# Editing a nanobody against a Salmonella DUF1311 protein

The target is a DUF1311 domain-containing protein from Salmonella enterica.

Target sequence: MKKALILCLMFSFSSMADQYSACIDKSDGVTSNIRDCDVQEMERLDHLLNKAYKHIINELKQNEQPEQVNRLKEAQRAWLKYRDANCGFIYSETGGTIDLLNGDGCIIEMTKDRAKQLEEFAEQYD

Starting nanobody, numbered sequentially along the chain: QVQLQESGGGLVQAGGSLTLSCAVSGLNLSDYSAGWFRQAPGKEREFVAAISWAGFFAYYTDSVKGRFTISRDNAKNTVFLQMNSLKPEDTAVYYCAALQWSFLSFRTGGAGEAYWGQGTQVTVSS

Here is the predicted structure of the unmutated complex.
């Protein structure tokens, strides 16, 4: 009975950030299942990225900095185009199925890194 | 003037196929993500499919996966939607859109402004 209670408490440590790893574990290495997990993670990261972006934009507008609003908007558009081109290279590397998974990984990792950069920048307004 | 002009709609029997085209003028489509939406009578416009700038990633709503294929021809400034195995519930006005933001943002509600076509009617009879 005491050991079962400890097990239940350890399951309560799960968070929304662990959903991608759990999805991958359930995929059994099947490419289409892995790619479904990748899409869910891309959506989660896109939301975080845009949330951080909008936070900075709103603060810049409140501080009456329209030139900085335009600079960040143009920087983010250029970064999005760069991500697509960079990962497009990965999606085309071999012509085989592994390209799909490696390209998905490229989108995920680049978006994660950019979201972190914007979140850290946005913290200066908190 | 930016114009997105859909064509290829019409009446088709269930199980049939249609190809929608979206000809774009007034912008360079290679600088845009592209997507298709649809609106049935009395319903809100819903996401159908999106494709990244370079066309390496396509993204679909669950109800059309395996039946619909989005593609783009940047040299012709055109987006396509191949619709196979059509069902009566696919009956709607279909709209193309272009967005200077992530292709994921068509569904997640990202930051960019979108250009929209006028729509083309697709009617699937039983």
């Amino acid at each position: 009975m005491k050991k079962a209670l400890i097990l239940c408490l350890m399951f309560s440590f799960s968070s929304m950030a662990d959903q991608y790893s759990a999805c991958i574990d359930k995929s059994d290495g099947v490419t289409s299942n892995i790619r479904d997990c990748d899409v869910q993670e891309m959506e989660r990261l896109d939301h975080l990225l845009n949330k951080a972006y909008k936070h900075i934009i709103n603060e810049l507008k409140q501080n009456e900095q329209p030139e900085q609003v335009n600079r960040l908007k143009e920087a983010q558009r250029a970064w999005l185009k760069y991500r697509d081109a960079n990962c497009g290279f990965i999606y085309s590397e071999t012509g085989g199925t592994i390209d799909l998974l490696n390209g998905d990984g490229c989108i995920i990792e680049m978006t994660k890194d950019r979201a972190k950069q914007l979140e850290e920048f946005a913290e200066q307004y908190d | 003037q930016v114009q997105l002009q859909e064509s290829g709609g019409g009446l088709v029997q269930a199980g049939g196929s249609l190809t929608l085209s979206c000809a774009v003028s007034g912008l360079n489509l290679s600088d845009y993500s592209a997507g298709w939406f649809r609106q049935a009578p009395g319903k809100e416009r819903e996401f159908v499919a999106a494709i990244s700038w370079a066309g390496f990633f396509a993204y679909y709503t669950d109800s059309v996966k395996g039946r619909f294929t989005i593609s783009r021809d940047n040299a012709k400034n055109t987006v396509f939607l191949q619709m196979n195995s059509l069902k009566p519930e696919d009956t709607a006005v279909y709209y193309c859109a272009a967005l200077q933001w992530s292709f994921l943002s068509f569904r997640t509600g990202g930051a960019g402004e979108a250009y929209w076509g006028q729509g083309t009617q697709v009617t699937v009879s039983s």

All structures and outcomes here are computed predictions, and none has been tested by experiment.

## Aromatic and polar side chains in the loops

The first mutant makes the edits D31Y and Y59K in the template, meaning the best design so far, here the starting nanobody. Its predicted interface is far worse than the template's. In the template, D31 of CDR1 forms a salt bridge with target K81, and Y59 of CDR2 rests against target V39. The edits remove that charge pairing and put a charge beside a nonpolar side chain. Either could do harm, but the mutant cannot be placed reliably on the target, and the two effects cannot be separated.

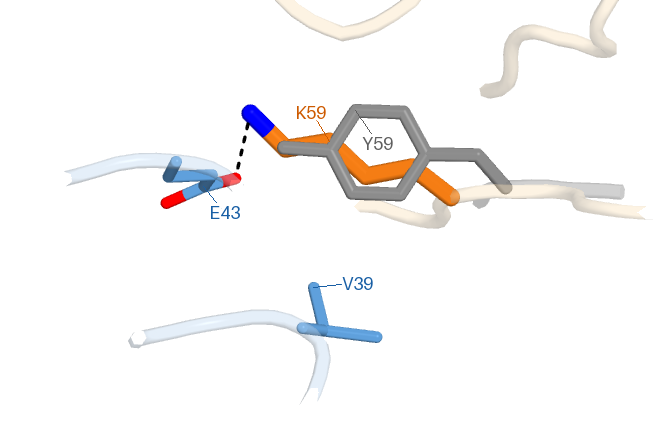
Y59K near target V39 and E43, with the old side chain in gray, the new one in orange and target residues in blue. Dashes in these pictures mark polar contacts in a single prediction; the text follows the consensus of the predictions, so the two can differ.

Relative to the template, F103L in CDR3 is predicted to bind far worse. Binder F103 only grazes target R83, yet with leucine no dependable binding arrangement emerges. So light a contact does not explain the result, though the ring may help hold the loop in shape.

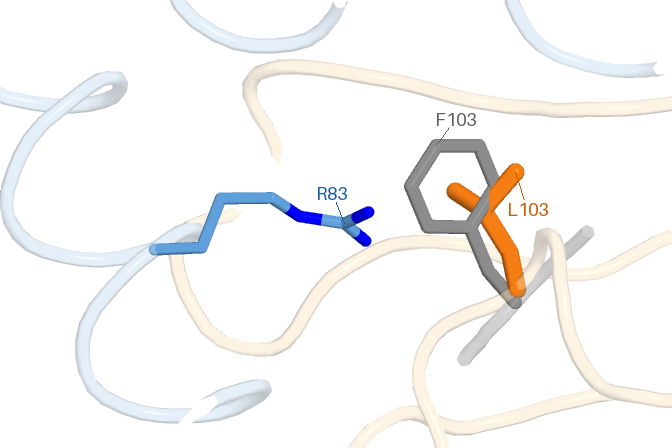
F103L beside target R83.

Think of W101E as a downgrade to predicted binding. Binder W101 lies against target Y53, Q76, R77 and L80 and hydrogen bonds to target N50, whereas glutamate only just reaches L80. Elsewhere, binder F57 leaves target V39, and binder T108 leaves target E43 and D46. A small, charged side chain is probably a poor replacement for a broad ring that covers so much surface.

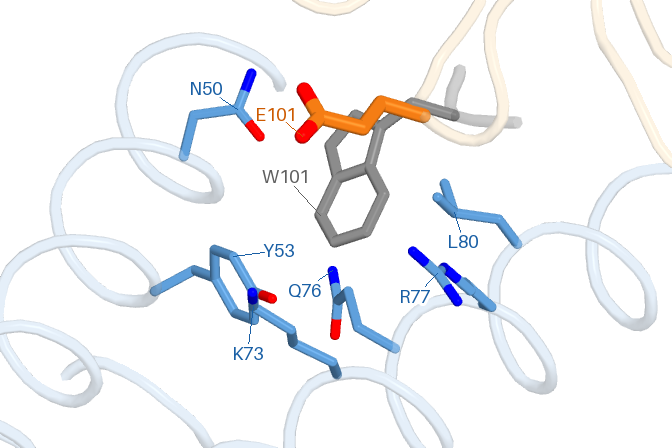
W101E among target N50, Y53, Q76, R77 and L80.

Checked in silico, W53S with Q100E looks like a step down. In CDR2, serine keeps the backbone hydrogen bond to target D84 and adds a side-chain bond, but gives up the tryptophan's packing against target L80 and D84. In CDR3, E100 forms a salt bridge with target R77 in place of glutamine's hydrogen bond and packing. Binder S102 gains a bond to target D46, while binder W101 and A111 lose their packing against target R77 and Y53, respectively. The new polar contacts seem not to repay the lost packing, although neither edit can be blamed alone.

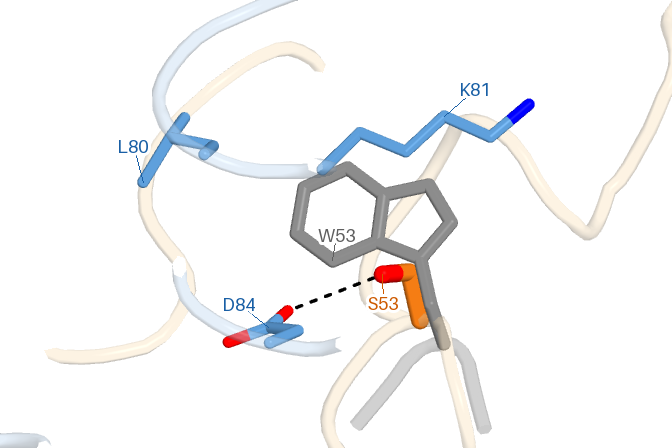
W53S beside target L80, K81 and D84.

Placed in the template, S105L shifts predicted binding sharply for the worse. Binder S105 hydrogen bonds to target D46, and the leucine mutant has no trustworthy modelled complex. Leucine has no hydroxyl to offer, and it probably crowds the carboxylate with nonpolar bulk.

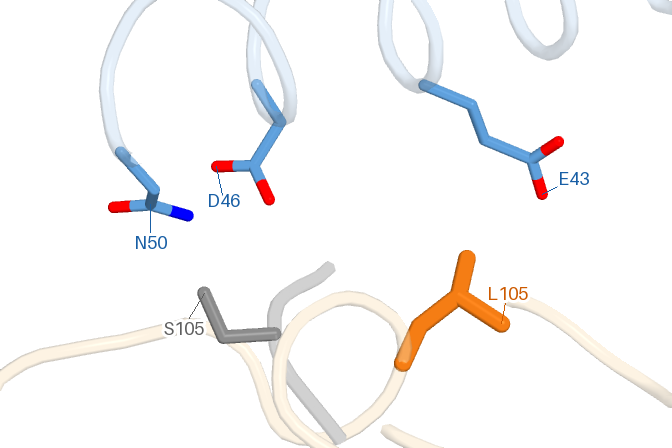
S105L laid onto the template's pose, near target E43, D46 and N50.

The computed interface for W101Y is far worse than the template's. Where binder W101 spans target N50, Y53, Q76, R77 and L80, the tyrosine mutant finds no convincing fit. Taken with W101E, this suggests that the site needs the size and shape of the indole, and that being aromatic is not enough.

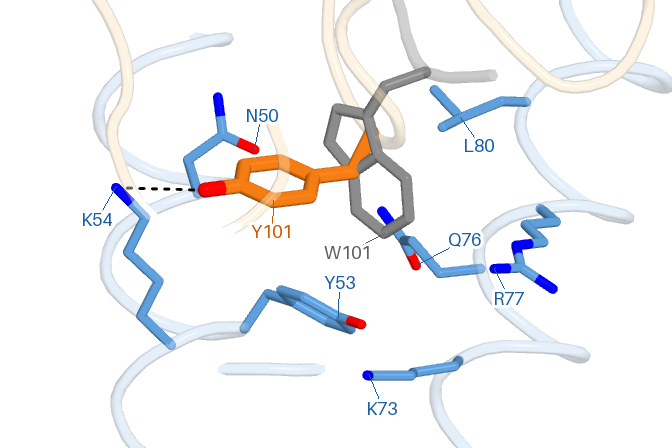
W101Y among target N50, Y53, Q76, R77 and L80.

## Around target K54, D84 and R77

Compared with the template, G110D is expected to bind better. Binder G110, in CDR3, only brushes target N50 and K54. Aspartate packs against N50 and forms a salt bridge with K54, which apparently outweighs its closeness to the like charge of target D46. The loop also adjusts: binder Q100 now bonds to target R77 through backbone, binder S102 gains a bond to target D46, and binder T108 lets go of target E43 and D46. G110D joins the template.

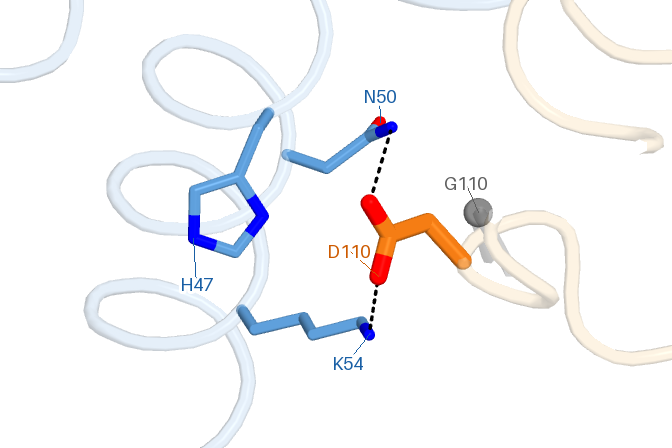
G110D with target H47, N50 and K54.

Think of A54N as a large upgrade to modelled binding. Binder A54 makes a backbone hydrogen bond to target D84, while asparagine both bonds to the backbone of D84 and packs against the residue. Nearby, binder F57 moves from target V39 and M42 onto target C87, G88 and I107. The longer polar side chain may seat CDR2 more snugly, with part of the benefit coming through that neighboring ring. A54N is carried forward alongside G110D.

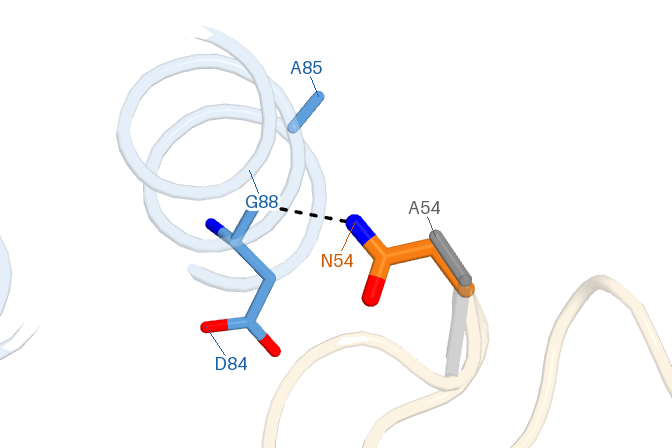
A54N beside target D84, A85 and G88.

In silico, Q100E on its own looks like a severe downgrade. Glutamate still packs against target R77 and trades a backbone hydrogen bond for a salt bridge to it. Binder W53 and Y59 gain hydrogen bonds to target D84 and E43, respectively. However, binder F56 comes off target Y91, binder F57 comes off target G88, and binder S102 loses its bond to target D46. An attractive local charge pair may thus come at the expense of the fit elsewhere.

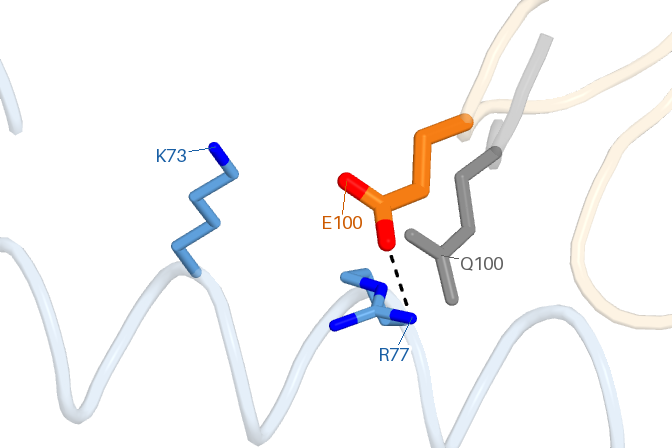
Q100E near target K73 and R77.

Placed together in the template, N54V and Y59F shift predicted binding very unfavorably. V54 makes only a backbone hydrogen bond to target D84, as alanine did, and binder F57 slips from target C87, G88 and I107 back to target M42. F59, lacking tyrosine's hydroxyl, keeps target V39 but loses target E43. The pattern resembles a reversal of the A54N gain, though Y59F may share the blame.

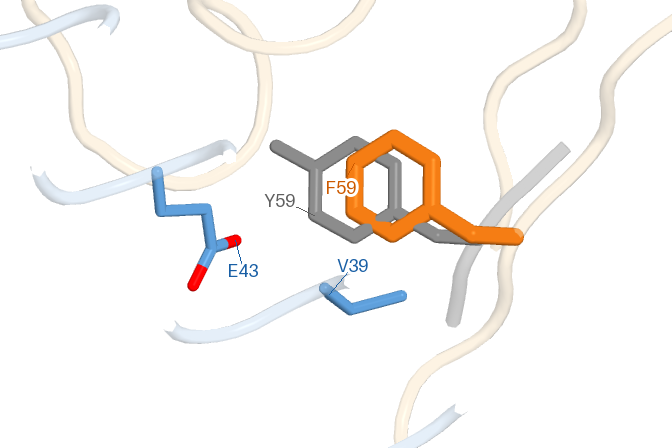
Y59F beside target V39 and E43.

## In and around the loops facing target V39 to H47

The predicted interface for T108R is about equal to the template's. Binder T108 has no lasting contact with the target at this stage. Arginine reaches the backbone of target E43 with a hydrogen bond and lies against target H47, but the salt bridge between binder D110 and target K54 disappears. Gain and loss plausibly cancel, and the template keeps threonine.

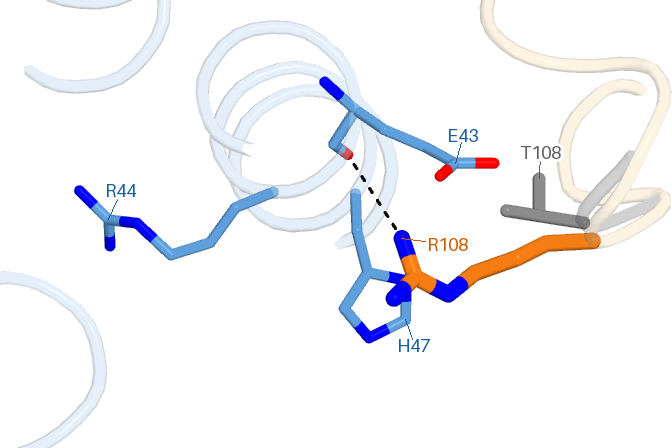
T108R with target E43, R44 and H47.

Relative to the template, A58T in CDR2 is predicted to bind worse. Neither side chain stays in touch with the target. Binder Y59 gains a hydrogen bond to target E43 and binder S102 loses its packing against target L80, but these indirect changes do not clearly account for the result.

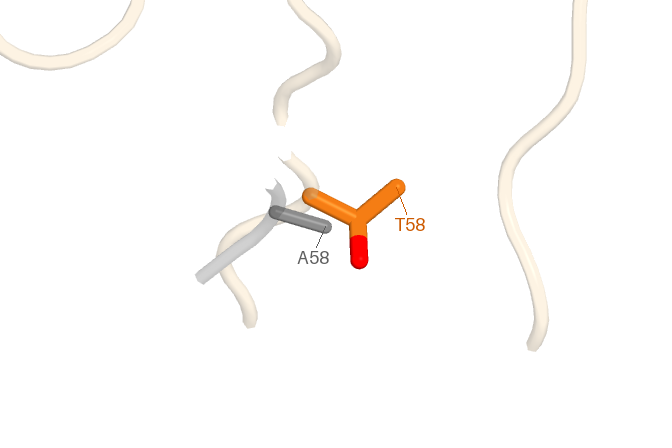
A58T, with no target residue close enough to be drawn.

Think of Y59G with L104Q as a large downgrade to computed binding. Glycine abandons the tyrosine's contacts with target V39 and E43. Q104 stays against target D46 and adds a hydrogen bond to target R83, but loses leucine's contact with target M42. Binder S102 also loses its own bond to R83, and binder F103 no longer lies against target D84. Stripping out nonpolar packing is a likely cause, with each edit's share unknown.

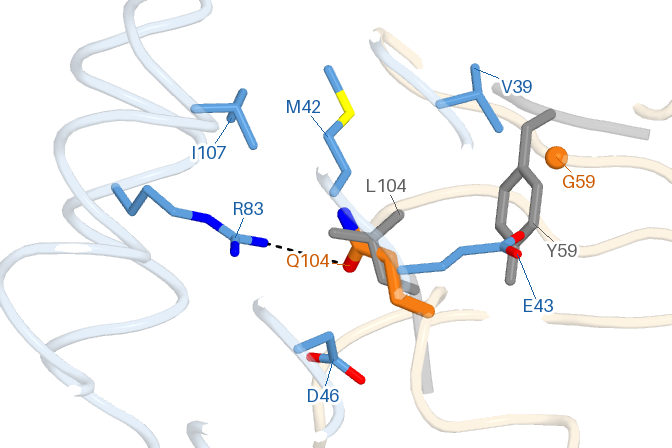
L104Q and Y59G with target V39, M42, E43, D46 and R83.

Checked in silico, Y59K alone looks like a major downgrade. The tyrosine rests on target V39 and E43, while the lysine mutant cannot be positioned with any certainty. Although lysine might seem a natural partner for E43, nonpolar contact with V39 may matter more. This edit could have been enough to spoil the first mutant, which leaves the effect of D31Y unknown.

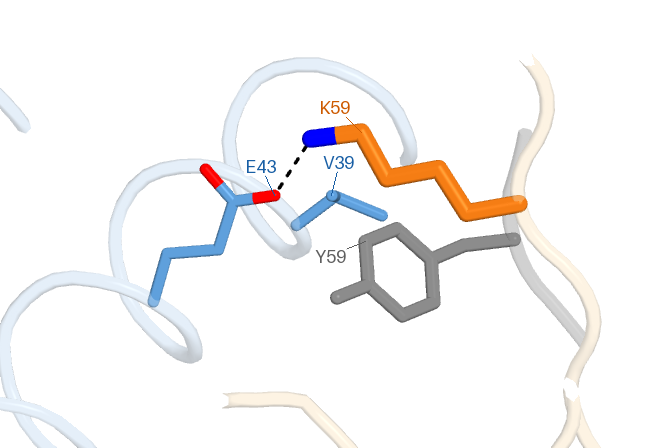
Y59K beside target V39 and E43.

## Aromatic residues of CDR2 and CDR3 and their neighbors

Introduced into the template, F103K and L104T shift modelled binding steeply downward. Binder F103 lies against target D84, and binder L104 against target M42 and D46. With both replaced, no reliable complex is predicted. As with F103L and the mutant containing L104Q, the result is consistent with a need for closely fitting hydrophobic side chains here, though it isolates neither edit.

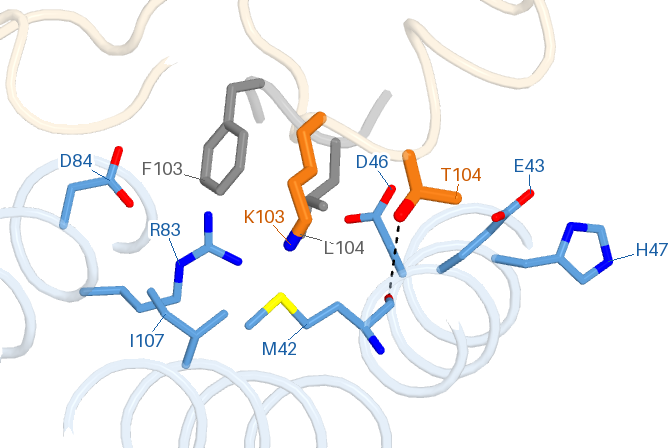
L104T and F103K with target M42, D46, R83 and D84.

The predicted interface for Y59V with Q100D is better than the template's. Valine keeps the nonpolar contact with target V39 while letting go of target E43. D100 gives up glutamine's packing against target R77 but keeps the backbone hydrogen bond to it, and adds a salt bridge with target K73. The longer glutamate paired with R77 and lost that backbone bond, so reach may matter as much as charge. Binder A111 also settles against target N50, while binder D110 loses its salt bridge with target K54. Both edits enter the template, and the credit belongs to the pair.

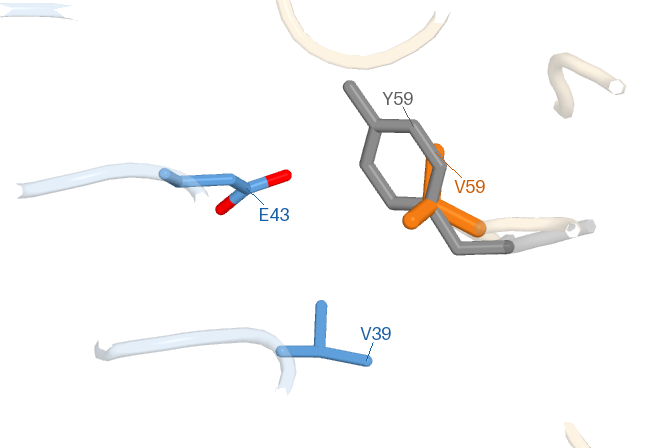
Y59V beside target V39 and E43.

Relative to this template, S102R is expected to bind far worse. Binder S102 sits against target L80 and hydrogen bonds to target R83, whereas the arginine mutant yields no credible placement. A long, positive side chain probably lacks room here and may be repelled by R83.

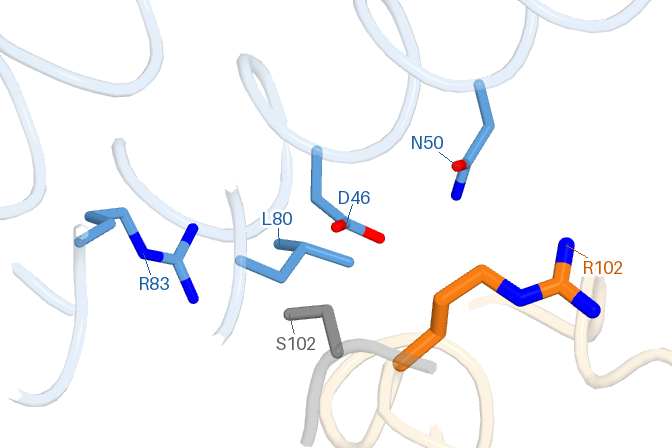
S102R among target D46, N50, L80 and R83.

## The whole interface

The best design carries A54N, Y59V, Q100D and G110D. It has a confidently modelled interface and is predicted to bind far better than the starting nanobody.

Final sequence: QVQLQESGGGLVQAGGSLTLSCAVSGLNLSDYSAGWFRQAPGKEREFVAAISWNGFFAVYTDSVKGRFTISRDNAKNTVFLQMNSLKPEDTAVYYCAALDWSFLSFRTGDAGEAYWGQGTQVTVSS

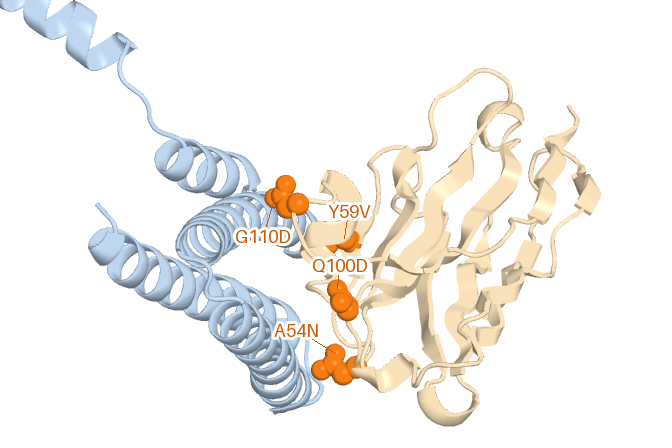
The final complex, with the target in pale blue, the binder in pale orange and the side chains that differ from the start as orange spheres.

The predictions favor keeping the center of CDR3 intact. That means tryptophan at binder position 101 across target Y53, Q76, R77 and L80, phenylalanine at 103 against target D84, and leucine at 104 against target M42 and D46. Small hydroxyl side chains suit binder positions 102 and 105, where they bond to target R83 and D46, respectively. On either side, the predictions favor aspartate: at binder position 110 near target N50 and K54, and, at least in company with V59, at 100 facing target K73.

In CDR2, they favor asparagine at binder position 54 against target D84, the aromatic rings of binder W53, F56 and F57 along the target surface from K81 to Y91, and an uncharged side chain at binder position 59 that can pack against target V39. Binder D31, K65 and R107 add modelled salt bridges with target K81, D36 and E43, respectively, though no mutant isolates their worth.

The predictions disfavor bulky replacements for the CDR3 serines, lysine at binder position 59, glutamate at 100 and threonine at 58. More broadly, they favor new hydrogen bonds and salt bridges only where the surrounding aromatic and nonpolar packing largely survives or improves.